Designing a minibinder against a DUF736 domain-containing protein

The residue that stands out on this face of the DUF736 domain-containing protein is a valine on an exposed strand: a greasy patch with a polar loop on one side and acidic residues scattered around it. A binder here has to cover the grease and also answer the charge. Every structure and every effect on binding below is computed from models, not measured in a laboratory.

Target sequence: MPQIGQFTRQDTGFAGKLETFTLFRDVVIVPAEPSDAVNAPDYRVHASDDGKAEAGPEIGAGWKRTGERAGEYVAVLIDDPALSQPIRANLFRDDDAGNAWSLHWSRPRDRAVKD

Starting minibinder, 94 residues: HLSRIEFIQFKIQVMSMLRRSGASPEAVAEIRRQARERFERSPDPEAISRFLAEKAAPYGEAALRRIERSFPRYGPRMRRLMERLAELLRRRLA

Predicted starting complex, target first:
């Protein structure tokens, strides 16, 4: 699965960059409002402009998950009208300290994608 | 000092709470713009929190309760920012 982003853990959520062939954006991932709704996200994903200290639009959501091999990770959906299809990805911890995280593009499948 | 990332995250949370408390998209856009102008002059968390409390006051106790319910979802630094914001807002509503 190709890496499409690099993030740093904040005390509250994550901040980093989305870098694909066509997309280069600052991104922040922040807690979503708590909800009892089925499949309510744990995080909201926003474009940002870190140099100008600007928040941008919400472009997606995240869900805390636990994989048998990966341990805790965040499933991320990025969906914006400019995209022809949603981007599905997983945010995995890169180091033992939990500071560096990487976002990996994932093709949806019935069983194998979650590992 | 607030970092740029901390300010962006703080601003996202507060603007979302104001929207859910009845603020129009236009009101939120203006508050967001003014907050950035203040951050550029001084990244002082106290000054920014006072400004945000002033702008939240028209939305009354609904905004205050929403902020107070949010505390458990934050890490220590964002939580302290939100707690200070709530305290300043409470004083204005008293």
């Amino acid at each position: 699965m190709p890496q499409i982003g690099q993030f740093t853990r904040q005390d509250t959520g994550f901040a980093g960059k989305l870098e694909t062939f066509t997309l280069f954006r600052d991104v922040v991932i922040v807690p979503a409002e708590p909800s009892d709704a089925v499949n309510a996200p744990d995080y909201r994903v926003h474009a940002s402009d870190d140099g100008k200290a600007e928040a941008g639009p919400e472009i997606g959501a995240g869900w805390k998950r636990t994989g048998e091999r990966a341990g805790e990770y965040v499933a991320v959906l990025i969906d914006d009208p400019a995209l022809s299809q949603p981007i599905r990805a997983n945010l995995f911890r890169d180091d033992d300290a939990g500071n560096a995280w990487s976002l990996h593009w994932s093709r949806p499948r019935d069983r194998a994608v979650k590992d | 000092h607030l970092s740029r990332i901390e300010f962006i995250q703080f601003k996202i949370q507060v603007m979302s709470m104001l929207r859910r408390s009845g603020a129009s998209p236009e009101a939120v856009a203006e508050i967001r713009r003014q907050a950035r102008e203040r951050f550029e002059r001084s990244p002082d968390p106290e000054a920014i929190s006072r400004f945000l409390a002033e702008k939240a006051a028209p939305y009354g106790e609904a905004a205050l309760r929403r902020i107070e319910r949010s505390f458990p979802r934050y890490g220590p630094r964002m939580r302290r920012l939100m707690e200070r914001l709530a305290e300043l807002l409470r004083r204005r509503l008293a």

The valine is V30 of the target. In the starting model, binder helix 1 lies across it, with Q9 and I12 packing there and I8 covering V28, S48, D50 and A53 to A55. K11 and R36 pair with the target's E54. At the other end, G75, R77 and M78 of the binder reach the target's loop at D11 and T12 through their own backbones. Each variant below changes the incumbent, the best design so far, and replaces it only if predicted binding improves.

What happens if M78, in helix 5 beside the target's D11 and T12, becomes arginine, M78->R? Predicted binding is strongly reduced, and the incumbent stays. Both residues hydrogen-bond to D11 through their backbone and pack on T12, so the local contacts do not show the cost. A likely reason is that a charged chain replaces a greasy one.

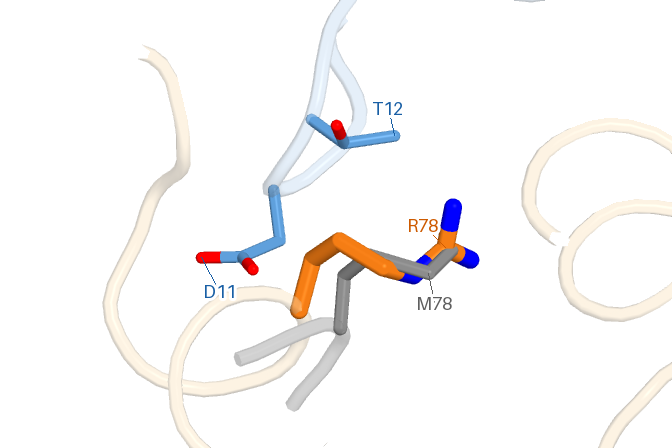
M78->R near D11 and T12 of the target, with the old side chain gray, the new one orange and the target's residues blue. Throughout, dashed lines are the polar contacts of just the one model drawn; the text follows the consensus of the predictions, so the two can differ.

Next door is G75, in the loop before helix 5. How does the mutation G75->D fare? It is predicted to be highly deleterious, so G75 remains. The glycine's backbone hydrogen-bonds to T12, while the model cannot place the aspartate reliably. Glycine has no side chain, and the added bulk and charge may not suit this tight spot.

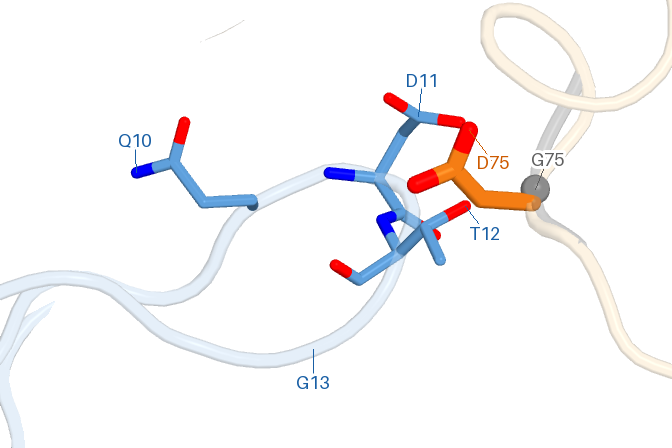
G75->D, laid onto the earlier design's pose, near Q10, D11, T12 and G13 of the target.

Now take two mutations at once, E40->D in a loop and R66->D in helix 4. What does the pair do? It is predicted to diminish binding greatly, and neither mutation is kept. Neither original residue holds a steady contact with the target, and neither replacement is placed with confidence. R66->D reverses a charge, which may matter near an acidic target, but the pair cannot say which mutation is to blame.

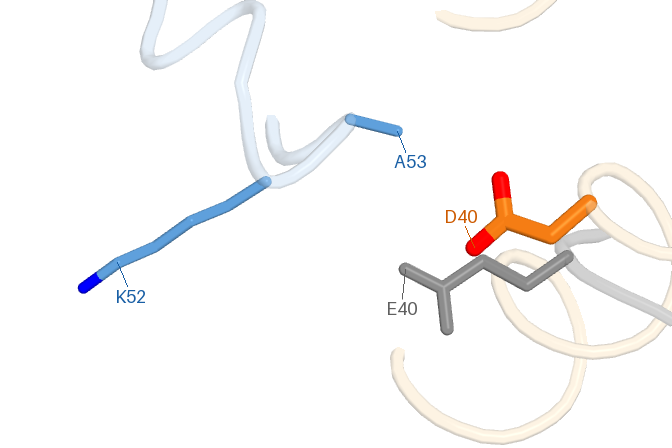
E40->D near K52 and A53 of the target.

Q9 sits in the middle of helix 1, over the target's strand. Is a greasy side chain, Q9->L, any different? Predicted binding is essentially unchanged, so the incumbent keeps Q9. The glutamine side chain hydrogen-bonds to the backbone of T12 and packs on V30; the leucine packs on Q10 and V28 instead. Greasy packing probably makes up for the lost hydrogen bond.

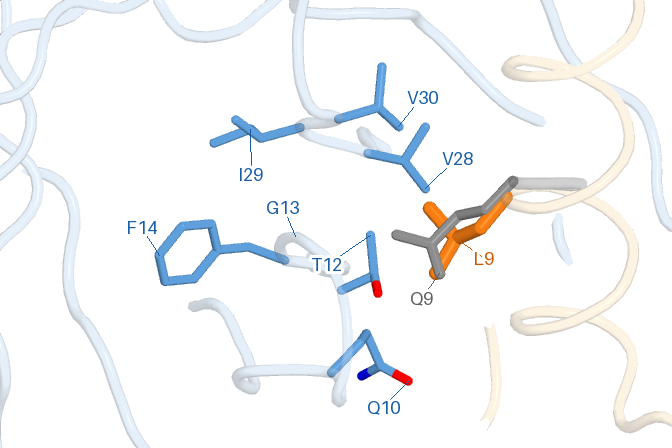
Q9->L near Q10, T12, G13, F14, V28, I29 and V30 of the target.

At the start of helix 1, R4 lies against the target's G51 and A53. What if it becomes glutamine, R4->Q? Predicted affinity decreases sharply, and R4 stays. The glutamine still packs on A53 but loses G51. It is shorter and uncharged, and perhaps offers too little of either grease or charge, though one lost contact hardly accounts for so large a drop.

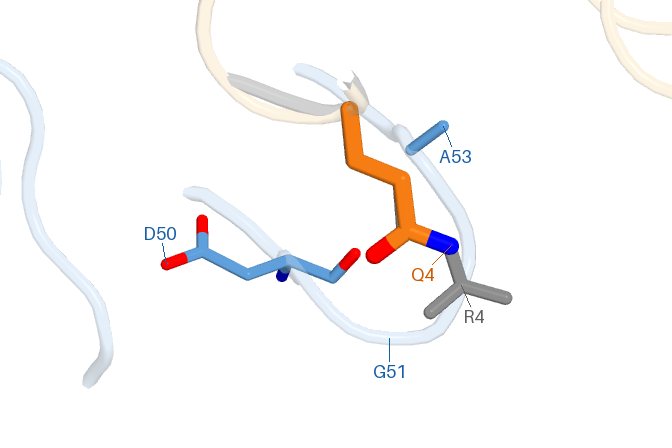
R4->Q near D50, G51 and A53 of the target.

K11, also in helix 1, carries a positive charge. Does the mutation K11->R, which keeps that charge, preserve binding? The predicted effect is strongly negative, and K11 is retained. The lysine side chain hydrogen-bonds to the backbone of A53 and forms a salt bridge with E54; the arginine has no dependable position in the model. Since the charge is the same, arginine's larger head group is the likelier problem.

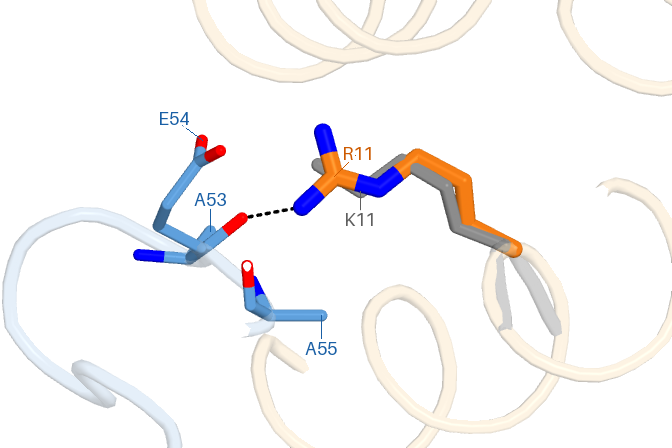
K11->R near A53, E54 and A55 of the target.

Back at position 75, would a much smaller side chain be accepted, as in G75->S? This variant too is predicted to bind far less well, and the glycine stays. The backbone hydrogen bond to T12 again belongs only to the glycine, as the serine cannot be placed with confidence. Serine is small and uncharged, so even a little extra bulk seems unwelcome.

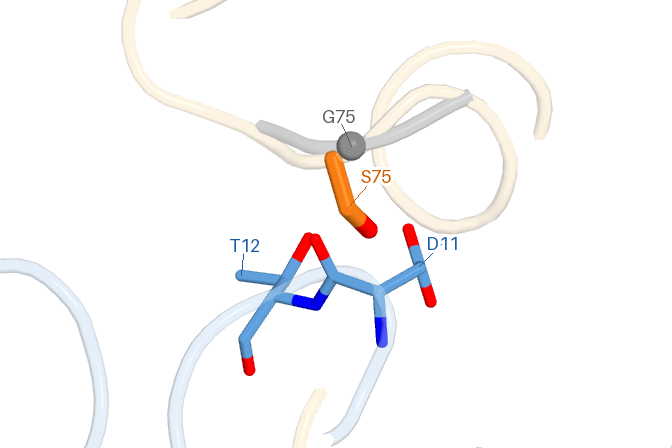
G75->S, laid onto the earlier design's pose, near D11 and T12 of the target.

At M78, is a polar side chain without charge, M78->Q, acceptable? It is predicted to be deleterious, and the incumbent is unchanged. The backbone hydrogen bond to D11 and the packing on T12 both persist. What changes is the character of the side chain, which suggests that this spot prefers grease to polarity.

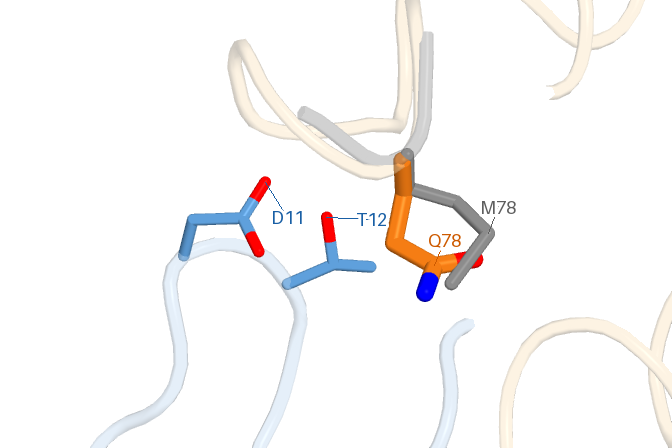
M78->Q near D11 and T12 of the target.

P76 lies between these two positions, at the start of helix 5, grazing D11. What does a large aromatic ring do there, P76->Y? Predicted binding is reduced, and P76 stays. Yet the tyrosine gains a backbone hydrogen bond to D11, so the contacts do not explain the loss.

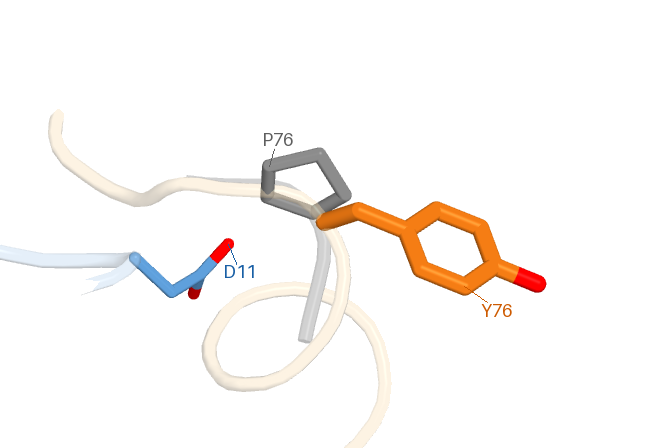
P76->Y near D11 of the target.

I8 faces the target from helix 1. How much does trimming it slightly, I8->V, matter? The mutation is predicted to diminish binding, and I8 is kept. Isoleucine packs on V28, S48, D50, A53, E54 and A55; valine keeps V28 and A53 to A55 but loses S48 and D50. The shorter side chain probably fills the site less well.

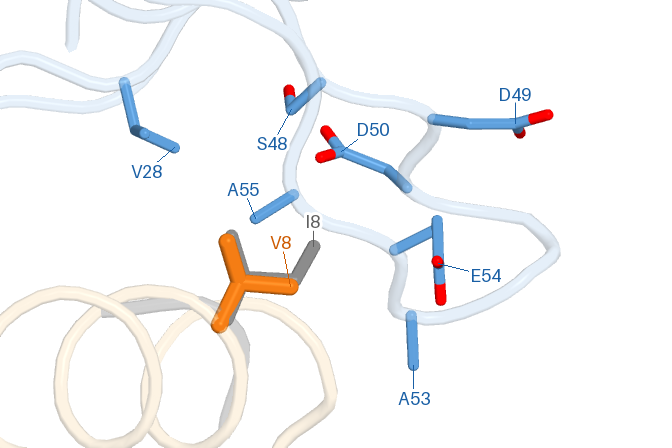
I8->V near V28, S48, D49, D50, A53, E54 and A55 of the target.

Further along helix 1, Q13 meets the edge of the target's strand. What follows from Q13->V? Predicted binding is improved, and V13 joins the incumbent. The glutamine side chain's hydrogen bond to the backbone of P31 gives way to packing on V30, a natural match of grease with grease. Nearby, Q9 also gains side-chain hydrogen bonds to the backbones of F14 and I29, and packing on V28.

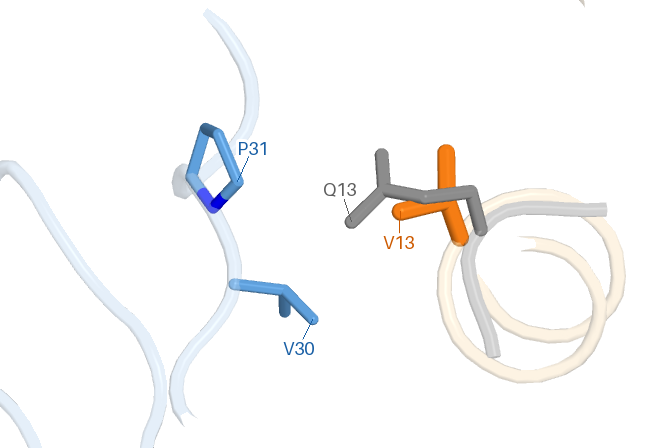
Q13->V near V30 and P31 of the target.

With V13 in place, position 9 can be asked again: what does Q9->M do? It is predicted to boost binding, and M9 is carried forward. Q9 now packs on Q10, V28 and V30 and hydrogen-bonds to the backbones of T12, F14 and I29. The methionine gives up those hydrogen bonds, keeps the packing and adds F14, while I12 lets go of V30. A long, flexible, greasy chain seems to suit this patch.

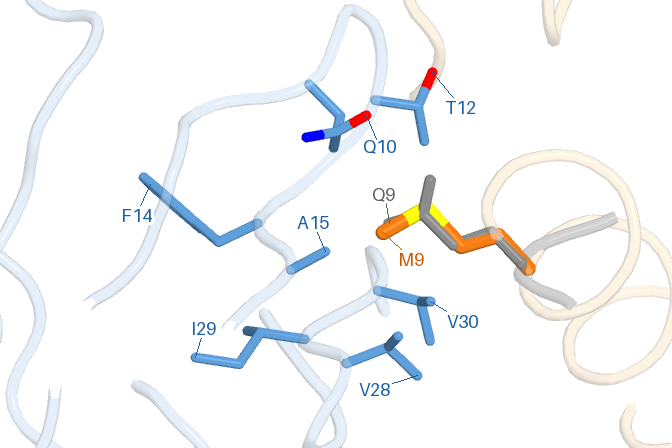
Q9->M near Q10, T12, F14, A15, V28, I29 and V30 of the target.

Next come two mutations at opposite ends of the interface, R4->Y/R77->N. Do they help together? Predicted affinity falls steeply, and both arginines stay. Y4 packs on G51 as well as A53, and N77 keeps its backbone hydrogen bond to D11 and its packing there. Both mutations remove positive charge from a site with acidic residues, a plausible cost, but the pair does not show which one matters.

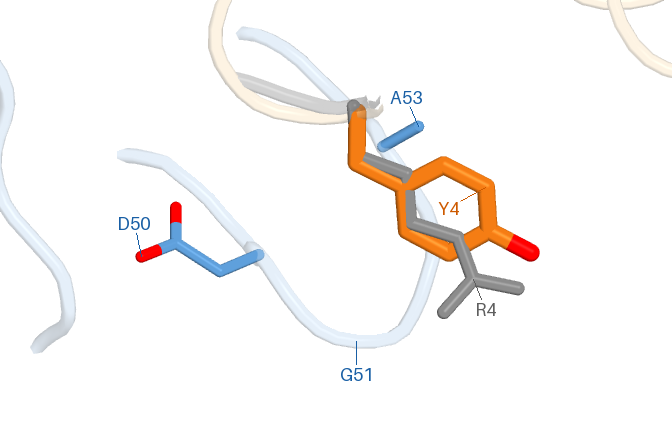
R4->Y near D50, G51 and A53 of the target.

Another pair joins I5->N in helix 1 to R69->F in helix 4. What is the result? The variant is predicted to be much weaker, and neither mutation is kept. I5 packs on Q10 and A15, whereas N5 only brushes P57; R69 grazes P34, and F69 barely meets F21. The whole binder sits differently, perhaps because a polar residue replaces a greasy one at I5, though R69->F could share the blame.

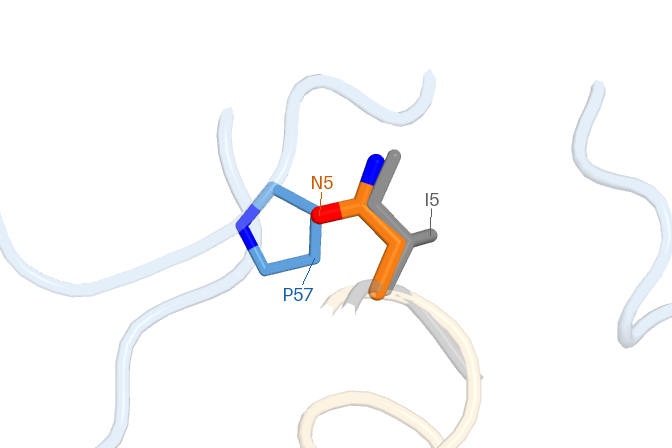
I5->N near P57 of the target, with the old binder laid onto the new pose.

E40->D returns, this time with A63->V in helix 4. How does this pair do? The predicted effect is positive, and D40 and V63 both enter the incumbent. Neither new residue holds the target steadily. The gain appears next door, where R41 packs on K52 and A53 and its side chain hydrogen-bonds to the backbone of G51. In exchange, F7 and F39 leave A53, and R20 leaves E33. The loop may have resettled, but the two mutations cannot be separated.

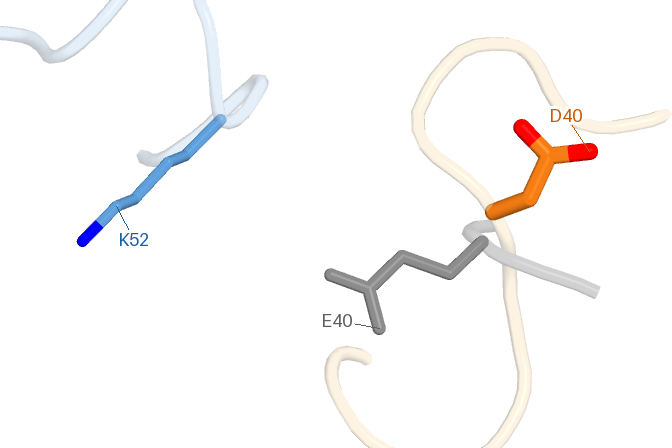
E40->D near K52 of the target.

What if P76 takes an aromatic ring without a hydroxyl, P76->F? Predicted binding is about the same, so P76 remains. Like tyrosine before it, phenylalanine gains a backbone hydrogen bond to D11. That contact evidently brings no predicted benefit in either case.

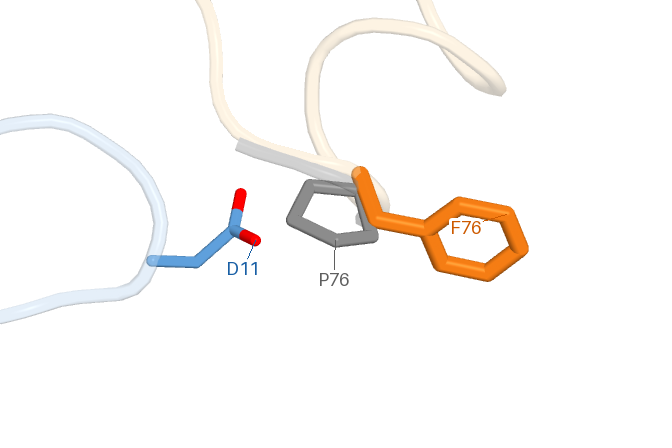
P76->F near D11 of the target.

In the incumbent, R4 now engages D50. Can a greasy residue stand in, R4->I? The mutation is predicted to be neutral, and the arginine is kept. R4 pairs with D50 in a salt bridge, hydrogen-bonds to its backbone and packs on A53. I4 has no charge but packs on both D50 and A53, and I8 gains D50. Extra packing may offset the lost charge.

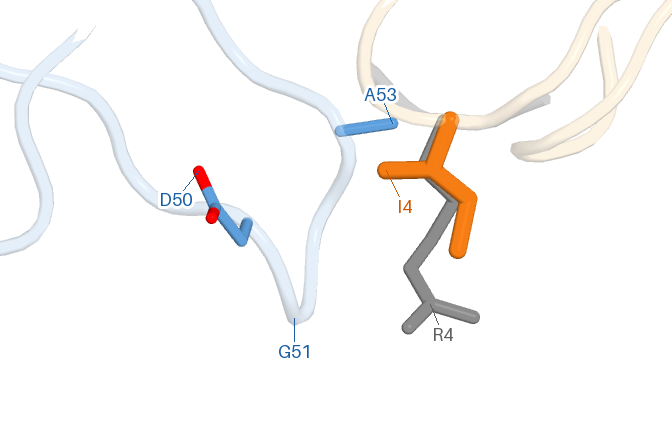
R4->I near D50, G51 and A53 of the target.

Finally, R77 in helix 5 lies against D11. What does R77->F do by itself? It is predicted to weaken binding severely, and R77 stays. The backbone hydrogen bond and the packing on D11 survive, but I8 loses V28, S48 and E54, and R20 moves against R44, a like charge. Losing a positive charge beside an acidic residue is a plausible cause.

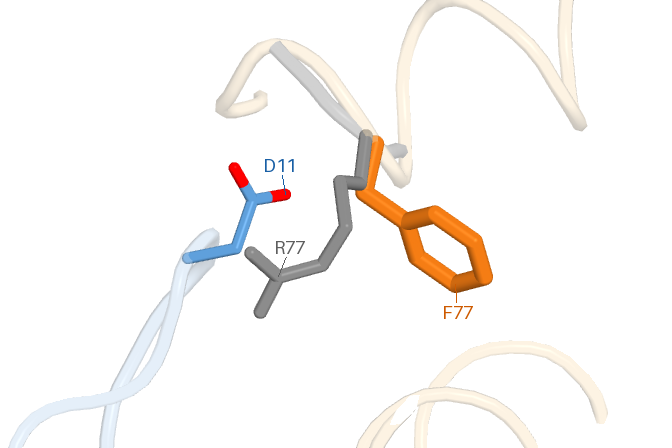
R77->F near D11 of the target.

The best design therefore carries Q9->M, Q13->V, E40->D and A63->V, and its predicted binding is far better than the starting design's.

Final design: HLSRIEFIMFKIVVMSMLRRSGASPEAVAEIRRQARERFDRSPDPEAISRFLAEKAAPYGEAVLRRIERSFPRYGPRMRRLMERLAELLRRRLA

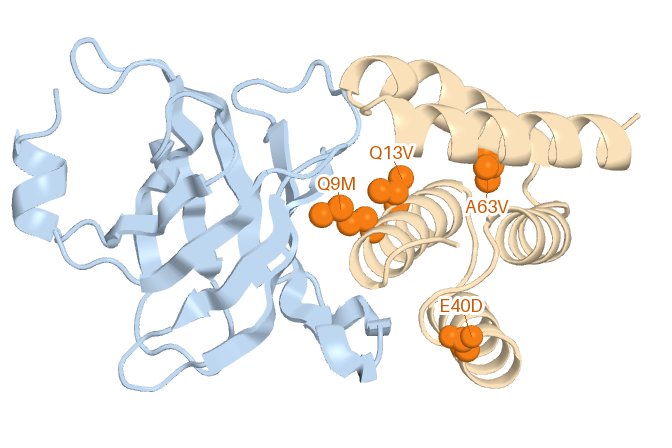
The whole final complex, target pale blue and binder pale orange, with the side chains that differ from the start shown as orange spheres.

What does this target want from a binder? Over the strand at V28 and V30, the predictions favor greasy side chains on helix 1: a full-sized isoleucine at 8, valine at 13 and methionine at 9, where leucine, tried before V13 was present, is merely neutral. I5 probably belongs to the same group, though it was changed only alongside R69.

Around the acidic residues, they favor positive charge of the right shape: lysine, not arginine, at 11, and arginine at 77 beside D11. Position 4 takes arginine or isoleucine but not glutamine; tyrosine there was tried only together with R77->N. In the final model R66 and R69 also pair with E33, which argues for keeping them, although neither was tested alone.

At the D11 and T12 loop, keep glycine at 75 and a greasy methionine at 78. Leave P76 alone, since neither aromatic ring helps. D40 with V63 is worth keeping as a pair. Avoid side chains at 75, polar or charged ones at 78, and trimming at 8. Be wary, too, of R20, which ends up close to the target's like-charged R44. Finally, a retained contact is no guarantee: several variants keep theirs and are still predicted to bind much less well.